# Mutating a nanobody against LuxU

The target was the phosphorelay protein LuxU from Vibrio brasiliensis.

Target sequence: MEYSCTELNYLINNVCFGNEADAMSLIKNLRSEILALGICCDPTSQSFVSIEDISSRKHKLVGSSGLLGLFSLSKYLREIVFIDGQFEYNYYTFVASIRAIISYLDELIRQLGKGKSYRCTCHIE

Starting nanobody, numbered sequentially along the chain: QVQLVESGGGLVQVGGSLRLSCVVSGSYSGLFAIGWYRQAPGKRREMVADIYTERLPFYAGSVKGRFTISRDNAKKTSYLQMNNVKPEDTGVYYCRLIGYGIYWGQGTQVTVSS

Co-folded model of the target and the binder:
């Protein structure tokens, strides 16, 4: 899952109507929700929840990321598989996935901080 | 760009053995997990075995004790050793990788006959 200038521009222009502070706030909130889901998958956590709740929360994040135009993230989340009764498997599946998800979100945050004229300049030789 | 190439599928008799291979090619920095799934005709794709970096492997209950997943990082390859195969093991076997993307192979057919 790599940075998409197209997806970031869609979020800023079509979802946030040019408001970059709102785009930043939405990305950071989504990042926080991803980390919170990881805690809920941990069978040793006080926040540990049922497989139905984990699946429901992931489904909501698939929807949320899609509505923001973050289609690469929405597809990635959709492809994560949780298995009923397999608590350690589900935890390690999500932990393996979280690195890519956070790397993607953090790249969006970094690019948003550059200002308009620098975001789509990925062809530097 | 990551590509998964499966091999080793085919016809095997009940109680026999078969070894599947999945070779990962292209850029694959951040290979976090690799595993095997299968799909029988008219059924949903199900997990067979999965192996995470520096963790013990996970197995479906139906294959535990008969199948062994392993990986060779130098060859960028995952293996599924299928022993004492049963008719219910028949299906298309898919390799799946979790990294900076989630990638699937095209699948390899395994057919168990008596």
């Amino acid at each position: 899952m790599e940075y998409s200038c197209t997806e970031l521009n869609y979020l800023i222009n079509n979802v946030c109507f040019g408001n970059e502070a709102d785009a930043m706030s939405l990305i950071k909130n989504l990042r926080s929700e991803i980390l919170a889901l990881g805690i809920c998958c941990d069978p040793t956590s006080q926040s540990f929840v049922s497989i139905e709740d984990i699946s429901s929360r992931k489904h909501k994040l698939v929807g949320s990321s899609g509505l923001l135009g973050l289609f690469s993230l929405s597809k990635y989340l959709r492809e994560i598989v949780f298995i009923d009764g397999q608590f350690e498997y589900n935890y390690y599946t999500f932990v393996a996935s979280i690195r890519a998800i956070i790397s993607y979100l953090d790249e969006l945050i970094r690019q948003l901080g550059k200002g308009k004229s620098y975001r789509c300049t990925c062809h530097i030789e | 760009q990551v590509q998964l190439v499966e091999s080793g599928g085919g016809l095997v008799q009940v109680g026999g053995s078969l070894r599947l291979s999945c070779v990962v090619s292209g850029s694959y920095s951040g290979l976090f997990a690799i595993g095997w799934y299968r799909q029988a005709p008219g059924k949903r794709r199900e997990m067979v075995a999965d192996i995470y970096t520096e963790r013990l492997p996970f197995y479906a209950g139906s294959v535990k004790g008969r199948f062994t997943i392993s990986r060779d990082n130098a060859k960028k390859t995952s293996y599924l050793q299928m022993n004492n195969v049963k008719p219910e093991d028949t299906g298309v076997y898919y390799c799946r990788l979790i990294g900076y993307g989630i990638y699937w192979g095209q699948g390899t057919q395994v057919t168990v006959s008596s």

All structures here were computed rather than measured, as was every verdict on whether a mutation strengthened, weakened or preserved binding.

## I98A

The first mutant carried I98A and was predicted to be a worse binder than its parent, the starting design. In the parent, I98 of CDR3 lay against the target's helical residue A96. The mutant could not be placed reliably on the target, so its contacts were unknown. Alanine keeps only a methyl group, which may have been too little to cover this spot. The parent was retained.

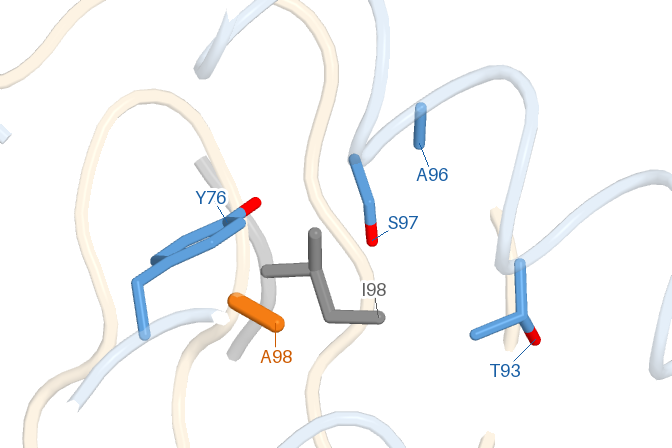
I98A near target residues Y76, T93, A96 and S97, with the old side chain gray, the new one orange and the target's residues blue. Each close-up shows one of several predicted models, with close polar atoms joined by dashes; the text follows the consensus of the predictions, so the two can differ.

## G99P

Versus the parent, the G99P mutant was predicted to be the weaker binder. The backbone of G99, in CDR3, had formed a hydrogen bond with the target's Y76, and with proline no dependable binding arrangement emerged. Proline restricts backbone angles and lacks an amide hydrogen, either of which could have disrupted that bond. Glycine stayed.

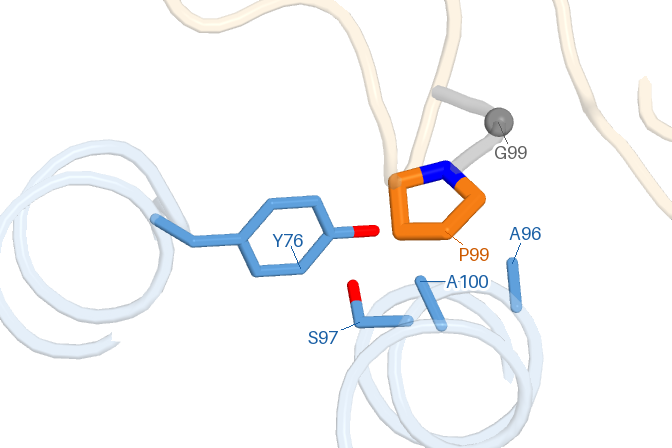
G99P laid onto the parent's pose, with target residues Y76, A96, S97 and A100.

## F32N + E54A

The complex formed with F32N + E54A was predicted to be looser than the parent's. F32 in CDR1 had rested against the target's A96 and R99, whereas E54 in CDR2 had no consistent contact. The mutant's position on the target was uncertain. Exchanging a hydrophobic ring for a small polar amide was the more obvious suspect, but the two effects could not be separated. Neither mutation was kept.

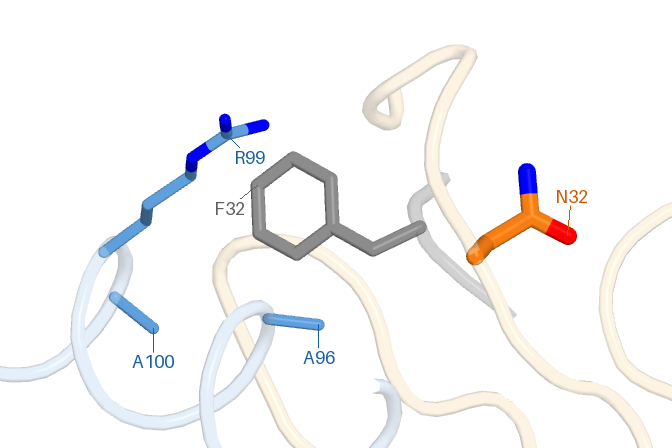
F32N with target residues A96, R99 and A100.

## L56K

L56K gave what was probably a better binder, going by the prediction. Neither leucine nor lysine at this CDR2 position made a lasting contact with the target. The one addition lay in CDR3, where the nanobody's Y100 now met the target's R99, so the contacts offered no direct explanation. This mutant became the parent.

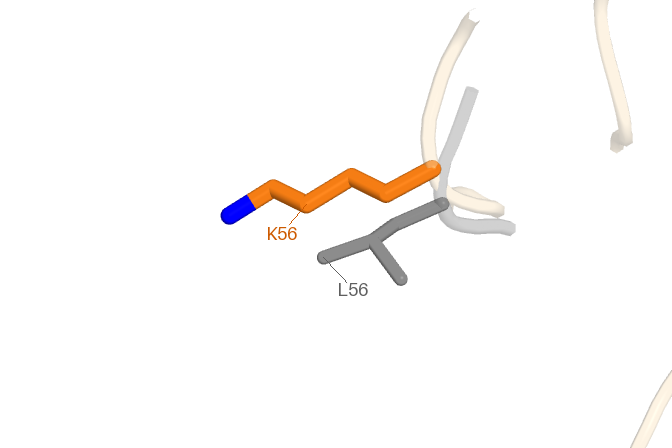
L56K, with no target residue near enough to be drawn.

## F32W

Against the new parent, F32W was predicted to be much the weaker binder. Where phenylalanine had covered the target's A96 and R99, tryptophan yielded no trustworthy model of the complex. Both side chains are aromatic, so aromatic character alone was evidently insufficient, and the larger double ring may not have fitted. F32 remained.

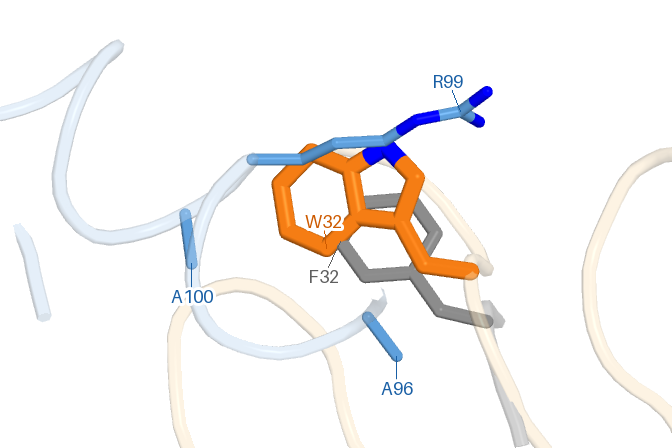
F32W beside target residues A96, R99 and A100.

## P57I + G99S

With P57I + G99S, the modelled complex was likely far tighter than the parent's. Position 57 in CDR2 held no regular contact before or after, and S99 in CDR3 preserved the backbone hydrogen bond to the target's Y76.

The differences appeared beside position 57. The nanobody's K56 now formed a salt bridge with the target's E88 and lay against its Y92, while the nanobody's R55 left Y92. Removing proline may have let CDR2 settle so that lysine could reach the acidic side chain, although neither mutation was tested alone. Both were carried forward.

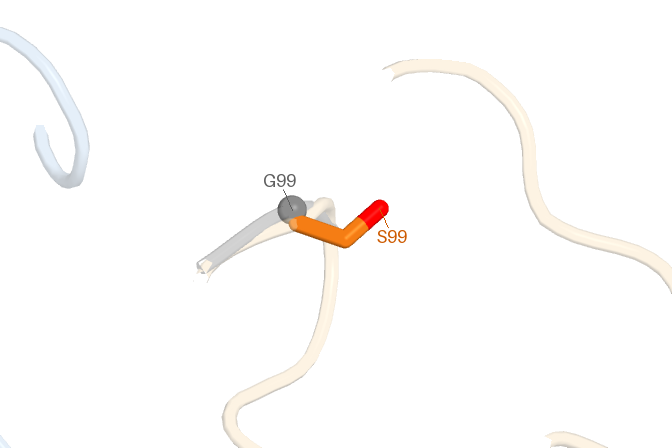
G99S, with no target residue close enough to show.

## G30D

G30D was computed to be a better binder. This CDR1 position had no persistent target contact as glycine or aspartate. Elsewhere, the nanobody's K56 added close packing to its salt bridge with the target's E88, and the nanobody's Y52 lost contact with the target's Y89. These shifts did not clearly account for the gain. Aspartate may have steadied the loop or complemented the positive charge of the target's R99 from a distance. It joined the parent.

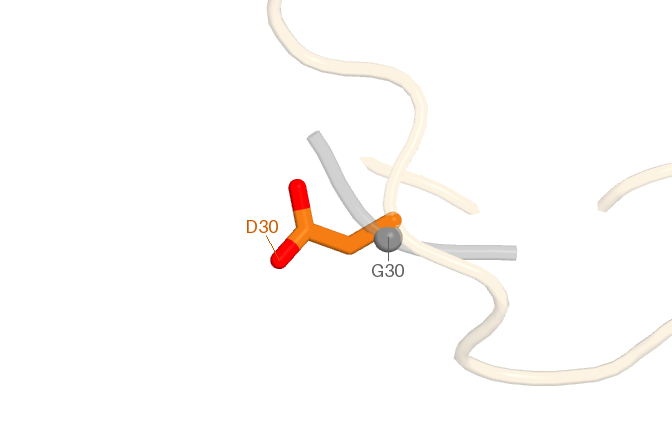
G30D, with no target residue within drawing range.

## I98L

Compared with the parent, the I98L mutant was expected to bind more weakly. I98 in CDR3 had been touching the target's A96 and S97, but leucine touched T93 instead. A new salt bridge between the nanobody's D30 and the target's R99 did not make up the difference. Leucine has the same volume as isoleucine but branches farther from the backbone, so this result and I98A together suggested a need for bulk of a particular shape. Isoleucine was kept.

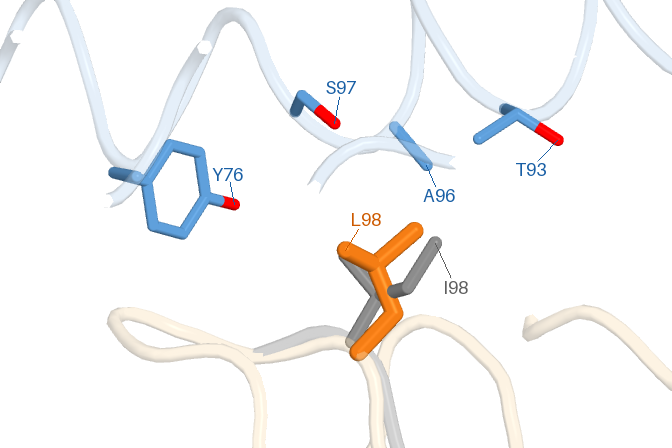
I98L among target residues Y76, T93, A96 and S97.

## F58Y

The complex bearing F58Y was predicted to be about as tight as the parent's. In CDR2, tyrosine kept phenylalanine's contacts with the target's E88, Y89 and Y92 and added a hydrogen bond to E88. Meanwhile, the nanobody's K56 lost its packing against E88. That trade, or the cost of stripping water from a hydroxyl, may have cancelled any benefit. The parent was unchanged.

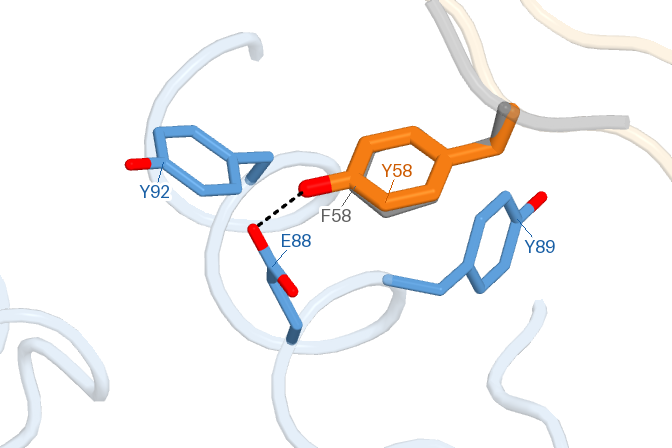
F58Y with target residues E88, Y89 and Y92.

## D50E + G101R

D50E + G101R made a far worse binder in the prediction. Like aspartate, glutamate at position 50 in CDR2 touched the target's Y89 and hydrogen-bonded to it. Like glycine, arginine at position 101 in CDR3 only grazed the target's M1 and Y76. The contacts therefore left the loss unexplained. Either longer side chain could have introduced strain, and both mutations were dropped.

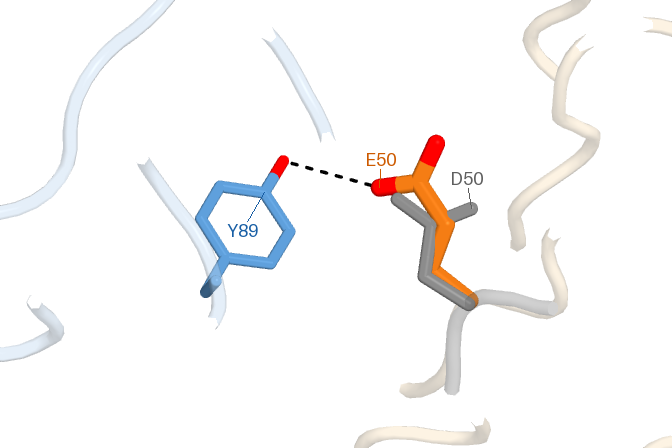
D50E beside the target's Y89.

## F32R

Versus the parent, F32R was predicted to be the weaker binder by a wide margin. Arginine in CDR1 still lay against the target's A96 and R99, and even gained a hydrogen bond to the A96 backbone. However, it brought a positive charge close to that of R99, and repulsion plausibly added to the cost of losing the phenyl ring. In CDR2, Y52 regained the target's Y89 and K56 lost its packing against the target's E88. The mutation was discarded.

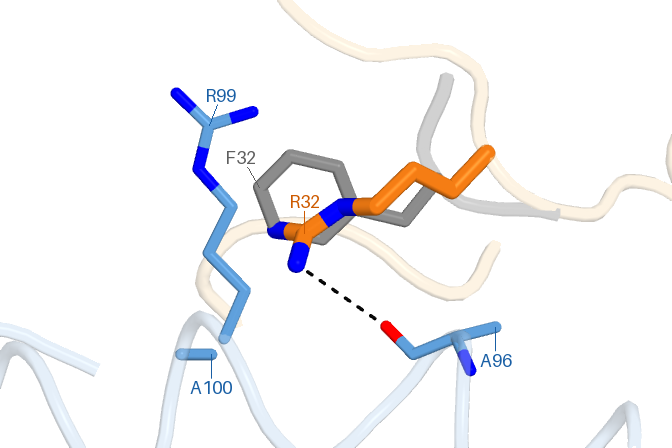
F32R facing target residues A96, R99 and A100.

## Y52F + S99N

The modelled complex with Y52F + S99N was likely no tighter or looser than the parent's. Phenylalanine at position 52 in CDR2 gave up tyrosine's hydrogen bond to the target's T93, but stayed against Y92, T93 and A96 and also reached Y89. N99 in CDR3 maintained the backbone bond to the target's Y76. The nanobody's F32 slipped off the target's A96, and K56 no longer packed against the target's E88.

The ring at 52 and the backbone at 99 thus seemed to matter more than the hydroxyls removed, though opposing effects could have cancelled. Neither mutation was adopted.

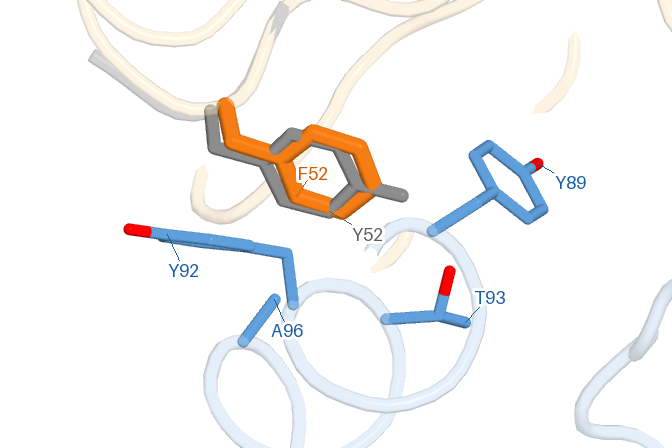
Y52F with target residues Y89, Y92, T93 and A96.

## Y100H

Y100H was predicted to be a far worse binder. The nanobody's Y100, in CDR3, had made a backbone-to-backbone hydrogen bond with the target's M1 while its side chain lay across the target's A100 and S103. Histidine kept the bond but lost the side-chain contacts. Its smaller, more polar ring presumably could not cover that stretch of helix. Tyrosine stayed.

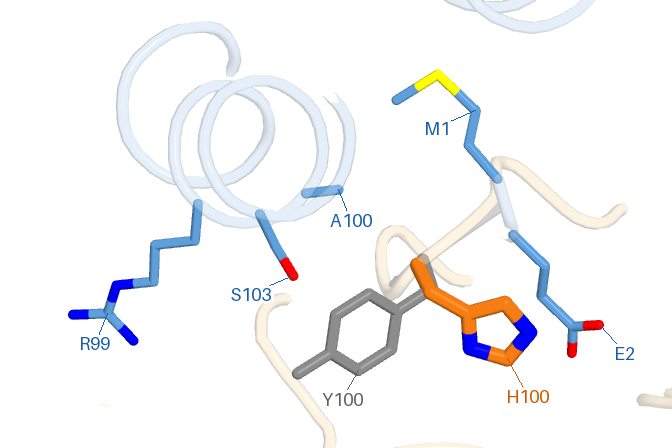
Y100H near target residues M1, E2, R99, A100 and S103.

## K56I + I102K

Relative to the parent, K56I + I102K was computed to bind far more weakly, and the nanobody adopted a different pose. K56 in CDR2 had supplied the salt bridge to the target's E88 and had lain against E88 and Y92, whereas isoleucine met the target's L35. I102 in CDR3 had nestled against the target's Y76, E79 and I80, whereas lysine found no stable partner.

Losing a charge pair and a hydrophobic contact together may have unseated the nanobody, but each mutation's share was unknown. Neither was retained.

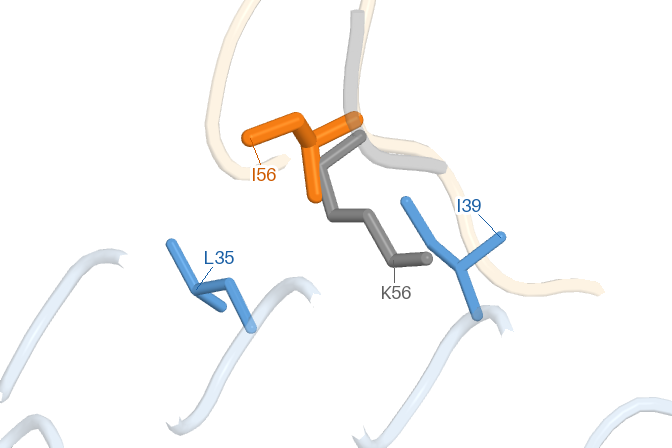
K56I with the parent laid onto the new pose, near target residues L35 and I39.

## F32L

The complex formed with F32L was predicted to be much looser than the parent's. Leucine in CDR1 held on to the target's A96 but lost R99, and the nanobody's Y52 picked up the target's Y89. Leucine is hydrophobic but lacks a flat aromatic face to set against an arginine. Taken with the asparagine, tryptophan and arginine mutants, this pointed to a site suited to phenylalanine's size and shape. F32 was kept.

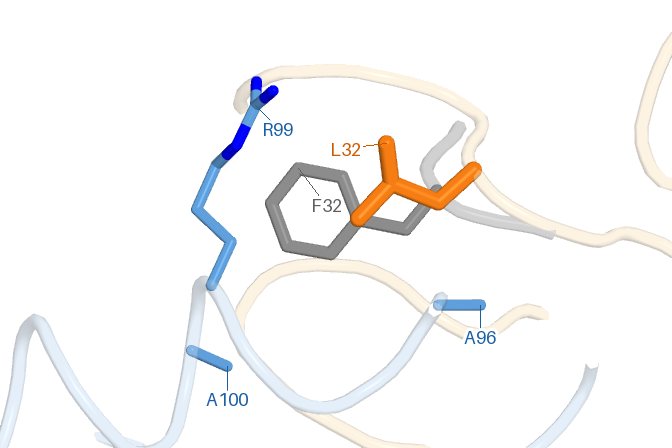
F32L alongside target residues A96, R99 and A100.

## F58L

F58L was probably a neutral change for predicted binding. Leucine in CDR2 kept the contacts with the target's E88 and Y89 but lost Y92. The nanobody's M47 also left the target's I83, and its D50 lost both the hydrogen bond and the packing with Y89. In return, the nanobody's Y28 and I98 reached the target's E2 and T93, respectively. These gains may have offset the losses, and position 58 appeared tolerant. The parent stood.

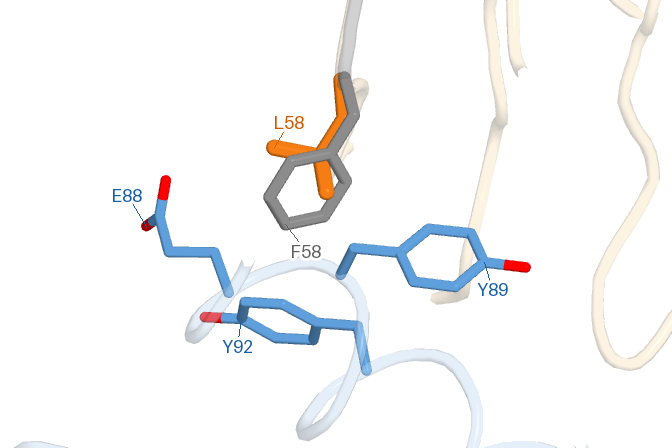
F58L with target residues E88, Y89 and Y92.

## Y100V

Versus the parent, the Y100V mutant was predicted to be by far the weaker binder. Valine preserved the CDR3 backbone bond to the target's M1 but, like histidine, lost the target's A100 and S103. A small hydrophobic side chain apparently could not match tyrosine's reach, and the mutation was set aside.

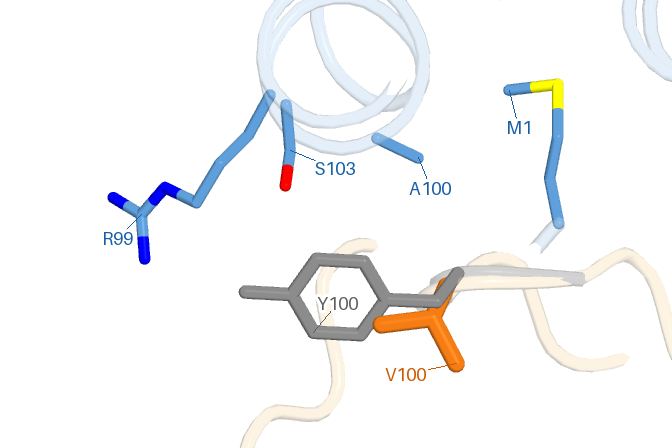
Y100V near target residues M1, R99, A100 and S103.

## G101I

With G101I, the complex was expected to be far looser than the parent's. Isoleucine merely brushed the target's M1 and Y76, as glycine had, so the contacts did not explain the decline. Since the mutant containing G101R also fared poorly, CDR3 may have needed a backbone shape here that glycine adopts most easily. Glycine remained.

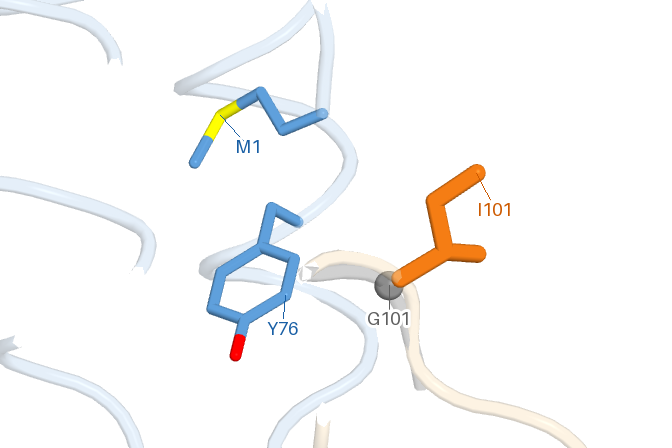
G101I beside target residues M1 and Y76.

## Y100I

Y100I gave a much worse binder, according to the prediction. Once again the CDR3 backbone bond to the target's M1 survived, while the contacts with the target's A100 and S103 disappeared. Being larger than valine did not help isoleucine, which suggested that the site called for tyrosine's long, broad side chain. The mutation was not kept.

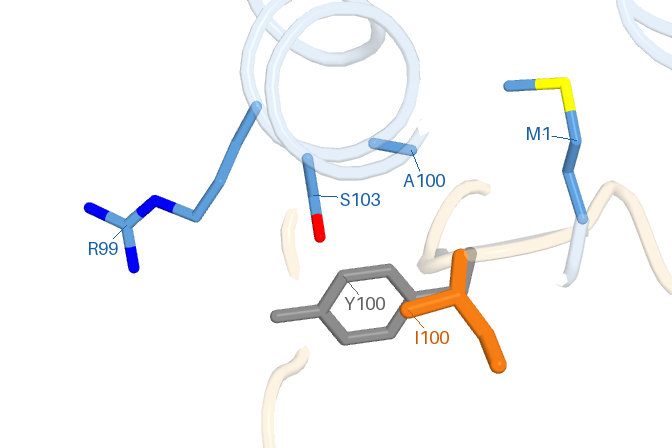
Y100I with target residues M1, R99, A100 and S103.

## The final design

The best design overall carried G30D + L56K + P57I + G99S. It was predicted to bind far better than the starting nanobody, and its interface was modelled with confidence.

Final sequence: QVQLVESGGGLVQVGGSLRLSCVVSGSYSDLFAIGWYRQAPGKRREMVADIYTERKIFYAGSVKGRFTISRDNAKKTSYLQMNNVKPEDTGVYYCRLISYGIYWGQGTQVTVSS

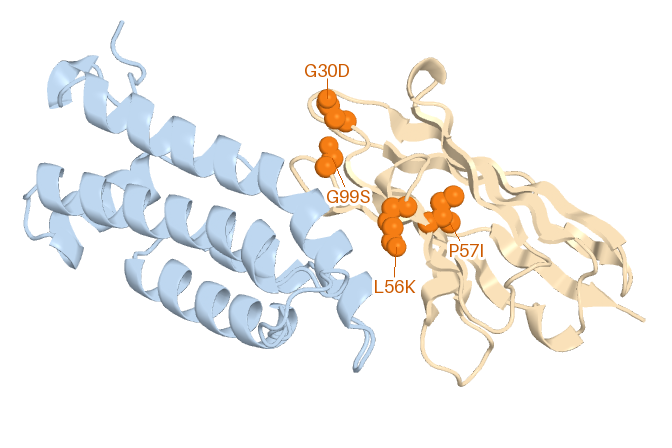
The whole final complex, with the target pale blue, the nanobody pale orange and the side chains that differ from the start as orange spheres.

## What LuxU wants from a binder

The predictions favored precisely shaped side chains along the target helix from A96 to S103. On the nanobody, these were phenylalanine at 32 against the target's A96 and R99, isoleucine at 98 against its A96 and S97, and tyrosine at 100 against its A100 and S103. CDR3 also supplied backbone bonds from positions 99 and 100 to the target's Y76 and M1, while its hydrophobic I102 met the target's Y76, E79 and I80.

Around the target's E88, Y89, Y92 and T93, the predictions favored lysine at nanobody position 56, paired with E88, and an aromatic ring at 52. Position 58 accepted phenylalanine, tyrosine or leucine. The nanobody's Y37 and D50 hydrogen-bonded to the target's Y89, and framework residues Y37, M47 and W104 between them covered the target's V81 and I83, although their importance was not tested individually. Aspartate at 30 and the pairing of I57 with S99 improved predicted binding without new contacts of their own.

The predictions argued against replacing the nanobody's F32, I98 or Y100 even with similar residues, putting proline at 99 or bulk at 101, placing a positive charge beside the target's R99, and giving up K56 and I102 together. An added hydrogen bond or salt bridge was not enough to raise predicted affinity when the fit or charge around it suffered.